User: How can a small binder grip a site where exposed leucines sit among arginines, so that oily surface must be covered right beside positive charge? The target is an acyltransferase from Enterobacteriaceae, possibly just one domain.

Target: MKTVFAVGSHNEIYELIRSELVTEGRQLLWRSRGLRLLHIVIGILVHRRDNYSVNLDYNMIKQTLKLNNIKQLITMEIPQTYKYDLEQYVKSLPVGNEDLVHTNVIGPFLKCYKFL

Starting 71-residue minibinder: MLSAEEFGEGLKNGNTDVLKAYLDLPEEEALAEIRKMVRVYVKGSKEFAFLDVDDIMEEVAEELRRIRREQ

The two are predicted to dock like this:
């Protein structure tokens, strides 16, 4: 059985995940921050799936969203626009509090068990 | 009438009252005013400066429509 993660486009995977996140729209800027990062990470993983035959599933997305893995991606062979976008995200994190803030940003994706 | 800072802090912190102030305007007019405030707030914020204002406004529009339906 093929899943949307196995064959879907960047946008199809992003919109599937976005649609399944029950949002309380009250924290719109934090939601937007997380969704922007998610969109970038999915783009990178689809690129790797399609060009390097790397498996893509939701657990891979969750692992890639971890801060140390985000920082690792910046050093890798990925398209420069994704590299720049990830650098801007990391730059947005407060010095001395990166892990706490980042955990809050990705929390909804870590708590989503719908796709496992 | 909210400043860009007051409005942006509301969106950051989940204060839906900042959106409720625009329920009496037509959607297009409400979103135009909100976009001005969002642009100012985001540009002045290290936390959010990398965000695309258009993406934020998509989320704002969805929430404003949800609030209107719940009246």
């Amino acid at each position: 059985m093929k899943t949307v993660f196995a064959v879907g486009s960047h946008n199809e995977i992003y919109e599937l995940i976005r649609s399944e996140l029950v949002t309380e729209g009250r924290q719109l800027l934090w939601r937007s921050r997380g969704l922007r990062l998610l969109h970038i990470v999915i783009g990178i993983l689809v690129h790797r799936r399609d060009n390097y035959s790397v498996n893509l599933d939701y657990n891979m997305i969750k692992q890639t969203l971890k801060l140390n893995n985000i920082k690792q991606l910046i050093t890798m062979e990925i398209p420069q626009t994704y590299k720049y976008d990830l650098e801007q995200y990391v730059k947005s994190l407060p010095v001395g509090n990166e892990d706490l803030v980042h955990t809050n940003v990705i929390g909804p994706f870590l708590k989503c068990y719908k796709f496992l | 009438m909210l400043s860009a800072e007051e409005f942006g802090e509301g969106l950051k912190n989940g204060n839906t009252d900042v959106l409720k102030a625009y329920l009496d305007l037509p959607e297009e007019e409400a979103l135009a005013e909100i976009r001005k405030m969002v642009r100012v707030y985001v540009k002045g914020s290290k936390e959010f400066a990398f965000l695309d204002v258009d993406d934020i406004m998509e989320e704002v529009a969805e929430e404003l429509r949800r609030i209107r339906r719940e009246q």

Model: Each mutant carries a swap in the binder and is compared with the baseline, the best design so far. All structures and outcomes here are computed predictions, untested by experiment.

User: What about glutamine in place of Phe48, a loop residue resting on the target's Leu29 and Arg33?

Model: Predicted affinity is far lower. No reliable pose emerges, but a polar amide is probably a poor substitute for the ring's broad hydrophobic face.

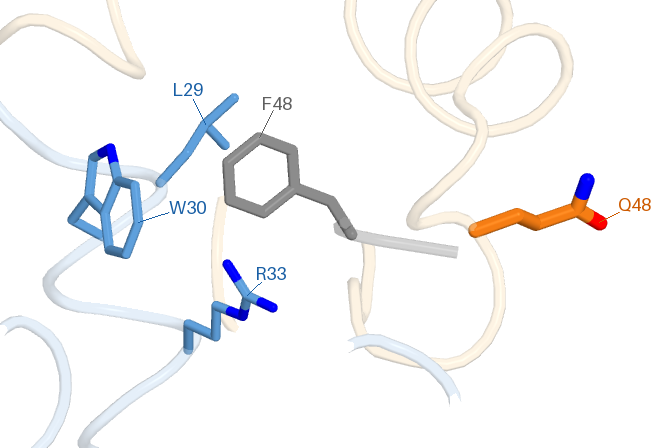
Glutamine (new, orange) in place of Phe48 (old, gray), overlaid on the earlier pose, with target Leu29, Trp30 and Arg33 (blue). Only one of the repeated predictions is pictured each time, with dashes for its possible hydrogen bonds; the text goes by what most predictions agree on, which may be fewer bonds.

User: And histidine in place of Tyr41, which meets target Leu29 from helix 3?

Model: This mutant is inferior by the score. Its placement is uncertain, though a smaller, more polar ring may cover leucine less well.

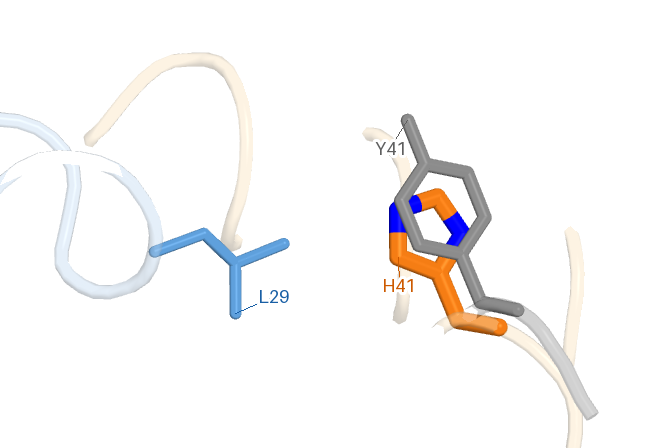
Histidine in place of Tyr41, with target Leu29.

User: The loop's Phe50 touches target Arg33, Arg36, Tyr89 and Ser92. What does proline in its place do?

Model: It gives much lower predicted affinity and no dependable pose. Losing the aromatic ring and constraining the backbone could both contribute.

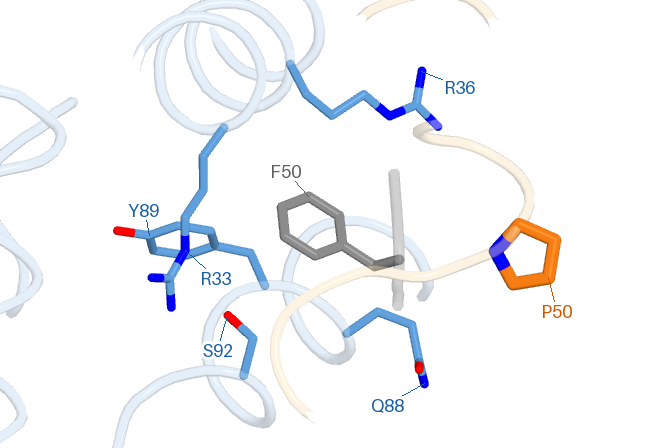
Proline in place of Phe50, overlaid on the earlier pose, with target Arg33, Arg36 and Tyr89.

User: What about valine in place of Ile56, on helix 4 against target Leu29?

Model: Predicted affinity is higher, making this the baseline. Valine keeps that contact while the loop shifts: binder Glu47 gains a salt bridge to target Arg33, and binder Phe50 trades target Arg33 and Ser92 for Ile40 and a backbone hydrogen bond to Arg36. Binder Leu51 leaves Arg36. The smaller side chain may let the loop settle differently.

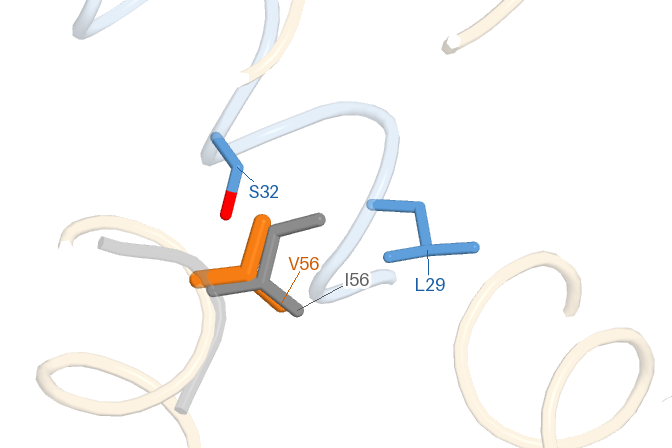
Valine in place of Ile56, with target Leu29 and Ser32.

User: And threonine in place of Asn13, which grazes target Gln27 from helix 1?

Model: It is superior by the score and carries forward. Threonine also only grazes Gln27, but binder Leu11 adds a backbone-to-backbone hydrogen bond with target Leu29, suggesting better main-chain alignment.

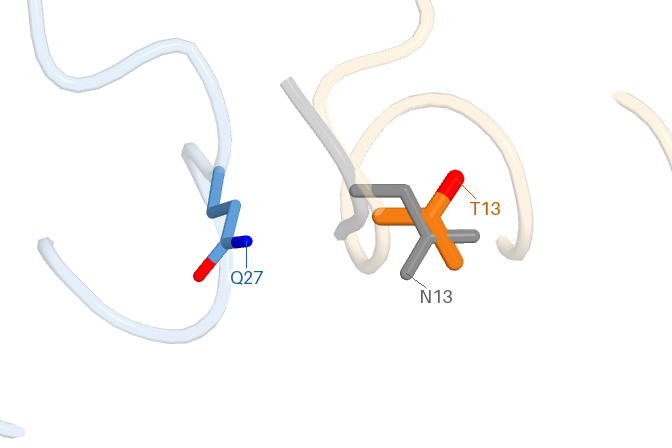
Threonine in place of Asn13, with target Gln27.

User: Glu58 on helix 4 forms a salt bridge with target Arg18 but lies near target Glu15. How does serine fare in its place?

Model: With higher predicted affinity, it joins the baseline. Serine hardly reaches Arg18, so relief from Glu15's repulsion apparently outweighs the lost bridge.

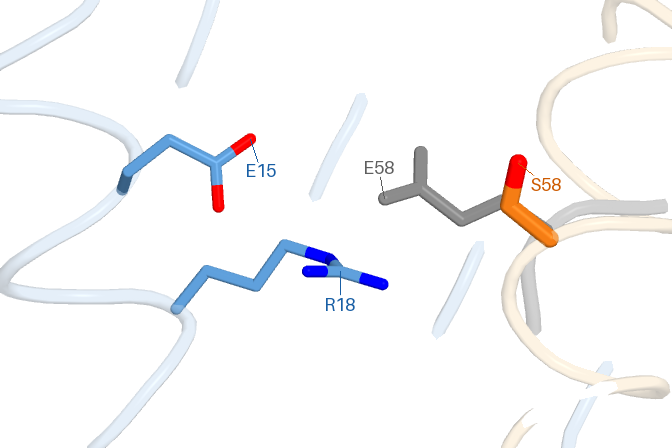
Serine in place of Glu58, with target Glu15 and Arg18.

User: What about tyrosine in place of Phe50, now contacting target Arg36, Ile40, Gln88 and Tyr89?

Model: Predicted affinity is lower. The ring exchanges Ile40 for target Arg33, and the backbone hydrogen bond to Arg36 goes. Salt bridges from binder Glu47 to target Arg33 and binder Glu63 to target Arg26 also disappear, which may explain the drop on this baseline.

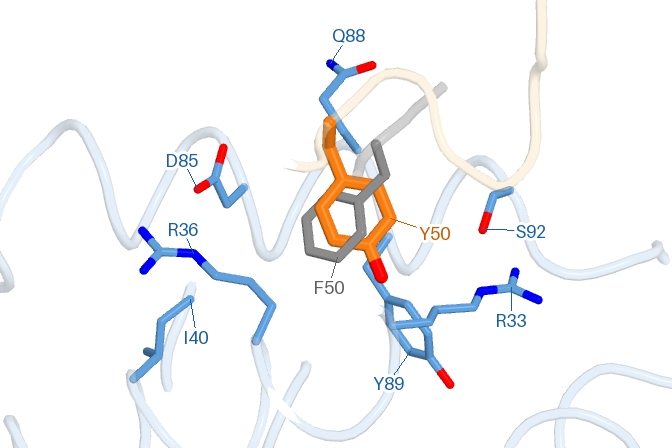
Tyrosine in place of Phe50, with target Arg33, Arg36, Ile40, Gln88 and Tyr89.

User: And aspartate in place of Arg66, which lies on helix 4 against the target's like-charged Arg26?

Model: By the score, that is far inferior. Aspartate finds no lasting partner, and binder Glu63 loses its bridge to Arg26. The long arginine may help position Arg26 despite their shared charge.

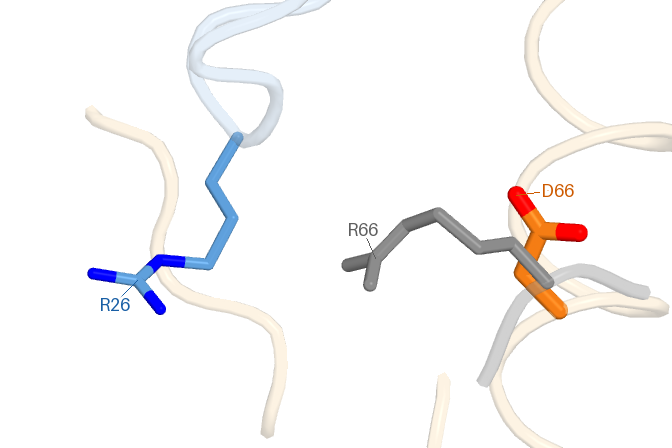
Aspartate in place of Arg66, with target Arg26.

User: How about isoleucine in place of Phe48, against target Leu29 and Arg33?

Model: The swap leaves predicted affinity much lower. There is no trustworthy pose to inspect, but hydrophobicity alone seems insufficient here.

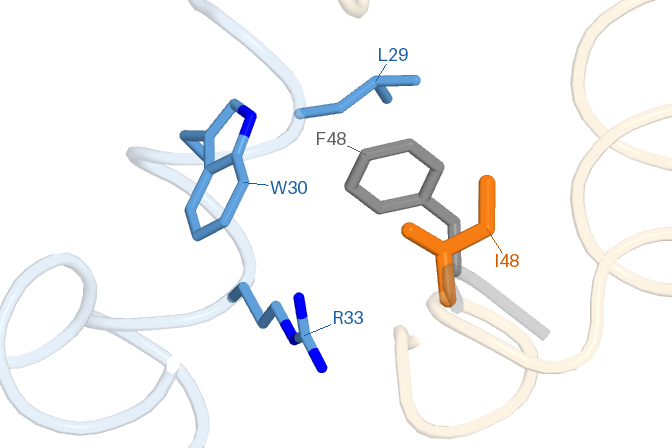
Isoleucine in place of Phe48, with target Leu29, Trp30 and Arg33.

User: And lysine in place of Ser58, which just brushes target Arg18?

Model: Predicted affinity is higher, and lysine stays. It forms a salt bridge with target Glu15 and lies along Arg18. That pairing plausibly outweighs both Arg18's like charge and a lost contact between binder Val56 and target Leu29.

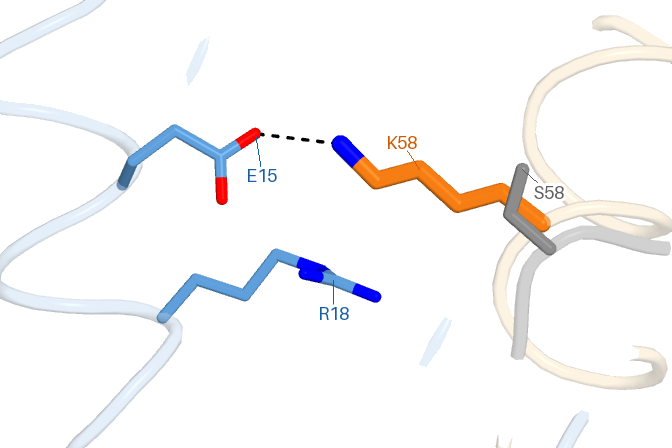
Lysine in place of Ser58, with target Glu15 and Arg18.

User: What about leucine in place of Lys12, on helix 1 touching target Leu29?

Model: This mutant is far inferior by the score. Leucine touches target Trp30 as well as Leu29, but binder Glu63 and Arg66 both release target Arg26, perhaps costing more than the added packing supplies.

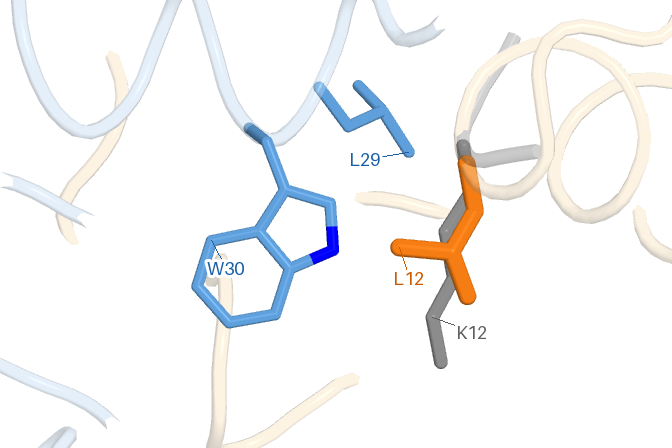
Leucine in place of Lys12, with target Leu29 and Trp30.

User: And phenylalanine in place of Tyr41, against target Leu29?

Model: Predicted affinity is far lower. The ring still meets Leu29, so the contacts offer no explanation. Together with the histidine result, this suggests that tyrosine's ring and hydroxyl are wanted together.

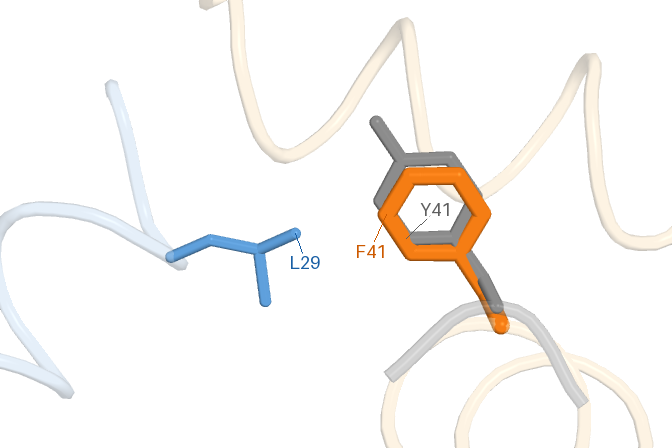
Phenylalanine in place of Tyr41, with target Leu29.

User: Gly14, in a loop, skims target Gly25, Arg26 and Gln27. What happens with tyrosine in its place?

Model: The result is much inferior by the score. Tyrosine presses against Gly25 and Arg26, while binder Thr16 and Glu63 lose their hold on Arg26. The bulky ring probably displaces those partners.

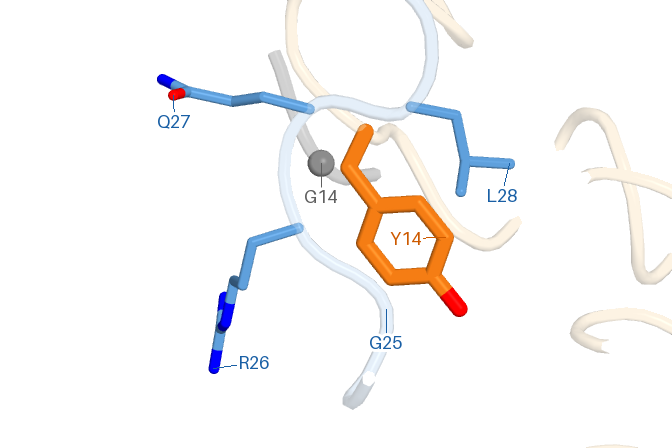
Tyrosine in place of Gly14, with target Gly25, Arg26 and Gln27.

User: On the present baseline, what about isoleucine in place of Phe48, which still touches target Leu29 and Arg33?

Model: Again, predicted affinity is far lower. Isoleucine contacts target Leu29 and Trp30 but not Arg33. Although the loop makes new contacts, binder Glu47 loses its bonds to Arg33, and binder Glu63 its bridge to target Arg26. A flat ring may support Arg33 as a branched chain cannot.

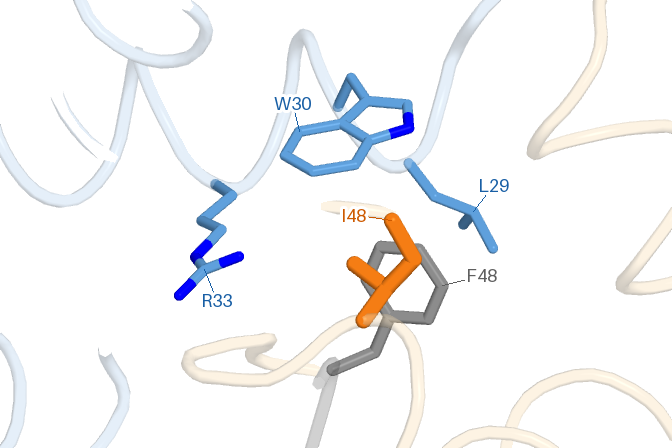
Isoleucine in place of Phe48, with the old binder overlaid on the new pose beside target Leu29, Trp30 and Arg33.

User: And tyrosine in place of Phe50, which at this point touches target Arg36, Gln88 and Tyr89?

Model: This time it is superior by the score and becomes the baseline. Tyrosine rests on target Tyr89 and Ser92, and the salt bridges elsewhere survive. Only binder Lys58 distinguishes this from the earlier tyrosine mutant, so context may matter, though the contacts don't show how.

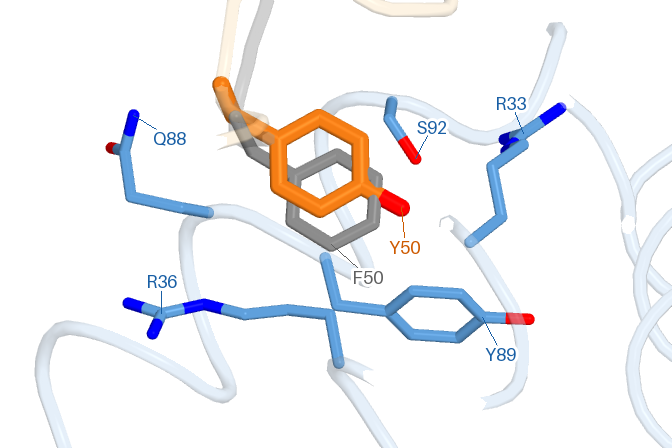
Tyrosine in place of Phe50, with target Arg36, Gln88, Tyr89 and Ser92.

User: Glu59 on helix 4 bridges target Arg18 and Arg31 and touches Leu35. What about aspartate in its place?

Model: Predicted affinity is much lower. Aspartate keeps both bridges and adds a hydrogen bond to target Ser32, but loses Leu35. Glutamate's extra reach seems important.

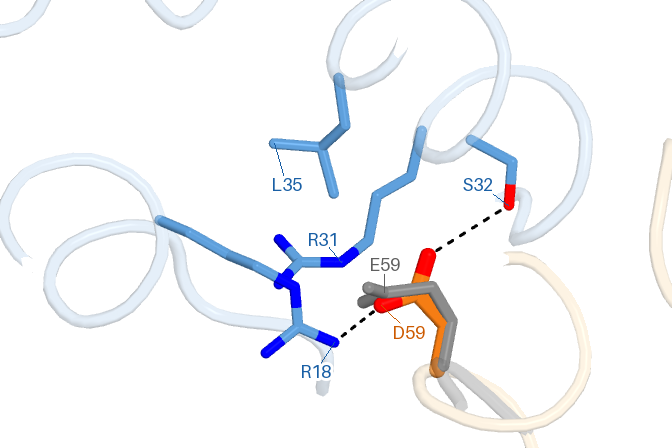
Aspartate in place of Glu59, with target Arg18, Arg31, Ser32 and Leu35.

User: And tryptophan in place of Glu59, among those same arginines and leucine?

Model: That too is far inferior by the score. Tryptophan touches all three but forms no salt bridges, suggesting that the position needs charge as well as length.

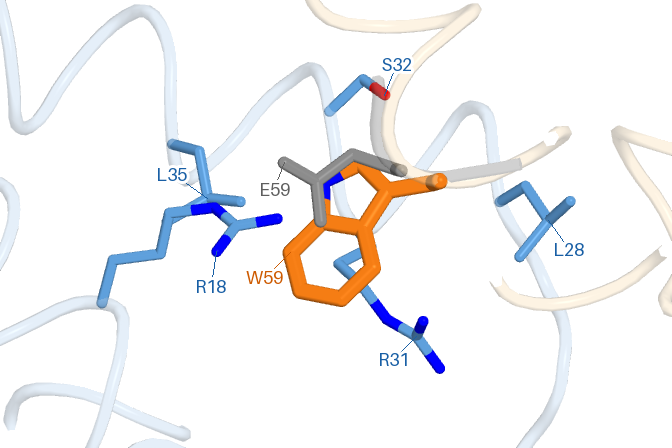
Tryptophan in place of Glu59, with target Arg18, Arg31 and Leu35.

User: What about tyrosine in place of Glu62, which pairs with target Arg18 from helix 4?

Model: It has far lower predicted affinity. Tyrosine makes no stable contact, and binder Glu47, Phe48 and Leu51 lose interactions with target Arg33. Removing one salt bridge may loosen the wider interface.

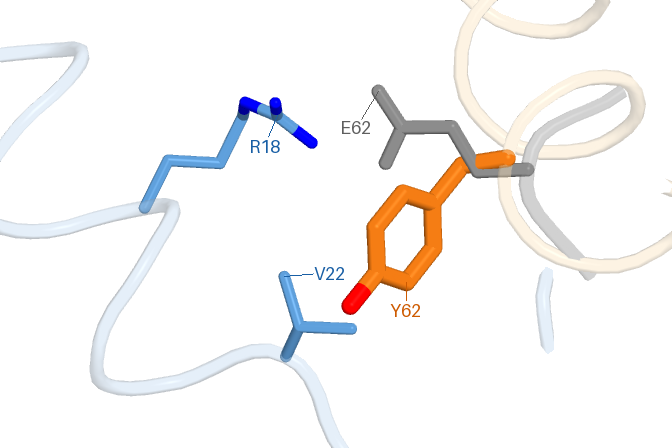
Tyrosine in place of Glu62, with target Arg18 and Val22.

User: Which design is best overall?

Model: The one with threonine in place of Asn13, tyrosine in place of Phe50, valine in place of Ile56 and lysine in place of Glu58. Its predicted affinity is far higher than the starting design's, and its interface is modelled with confidence.

Sequence: MLSAEEFGEGLKTGNTDVLKAYLDLPEEEALAEIRKMVRVYVKGSKEFAYLDVDDVMKEVAEELRRIRREQ

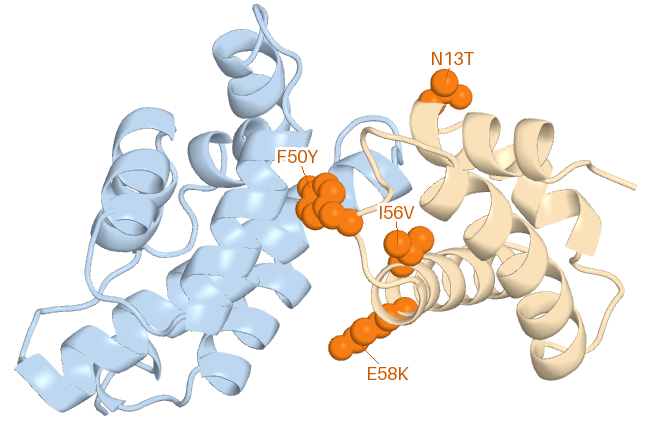
The whole final complex, target pale blue and binder pale orange, with side chains that differ from the start as orange spheres.

User: So what does this target want from a binder?

Model: The predictions favor aromatic cover for target Leu29, specifically binder Tyr41 and Phe48, beside a backbone hydrogen bond from binder Leu11 to target Leu28. Binder position 50 suits a ring against target Tyr89, with tyrosine's advantage depending on context. Threonine at 13 and valine at 56 seem to help indirectly.

Around that core, they favor binder glutamates facing target arginines: Glu47 with Arg33, Glu59 with Arg18 and Arg31, Glu62 with Arg18, and Glu63 with Arg26. Position 58 does best with lysine, facing target Glu15.

They argue against proline at 50, shortening Glu59, and trading Glu59 or Glu62 for aromatic bulk. They also disfavor leucine at 12, tyrosine at 14 and aspartate at 66, all of which disturb the modelled contacts around target Arg26.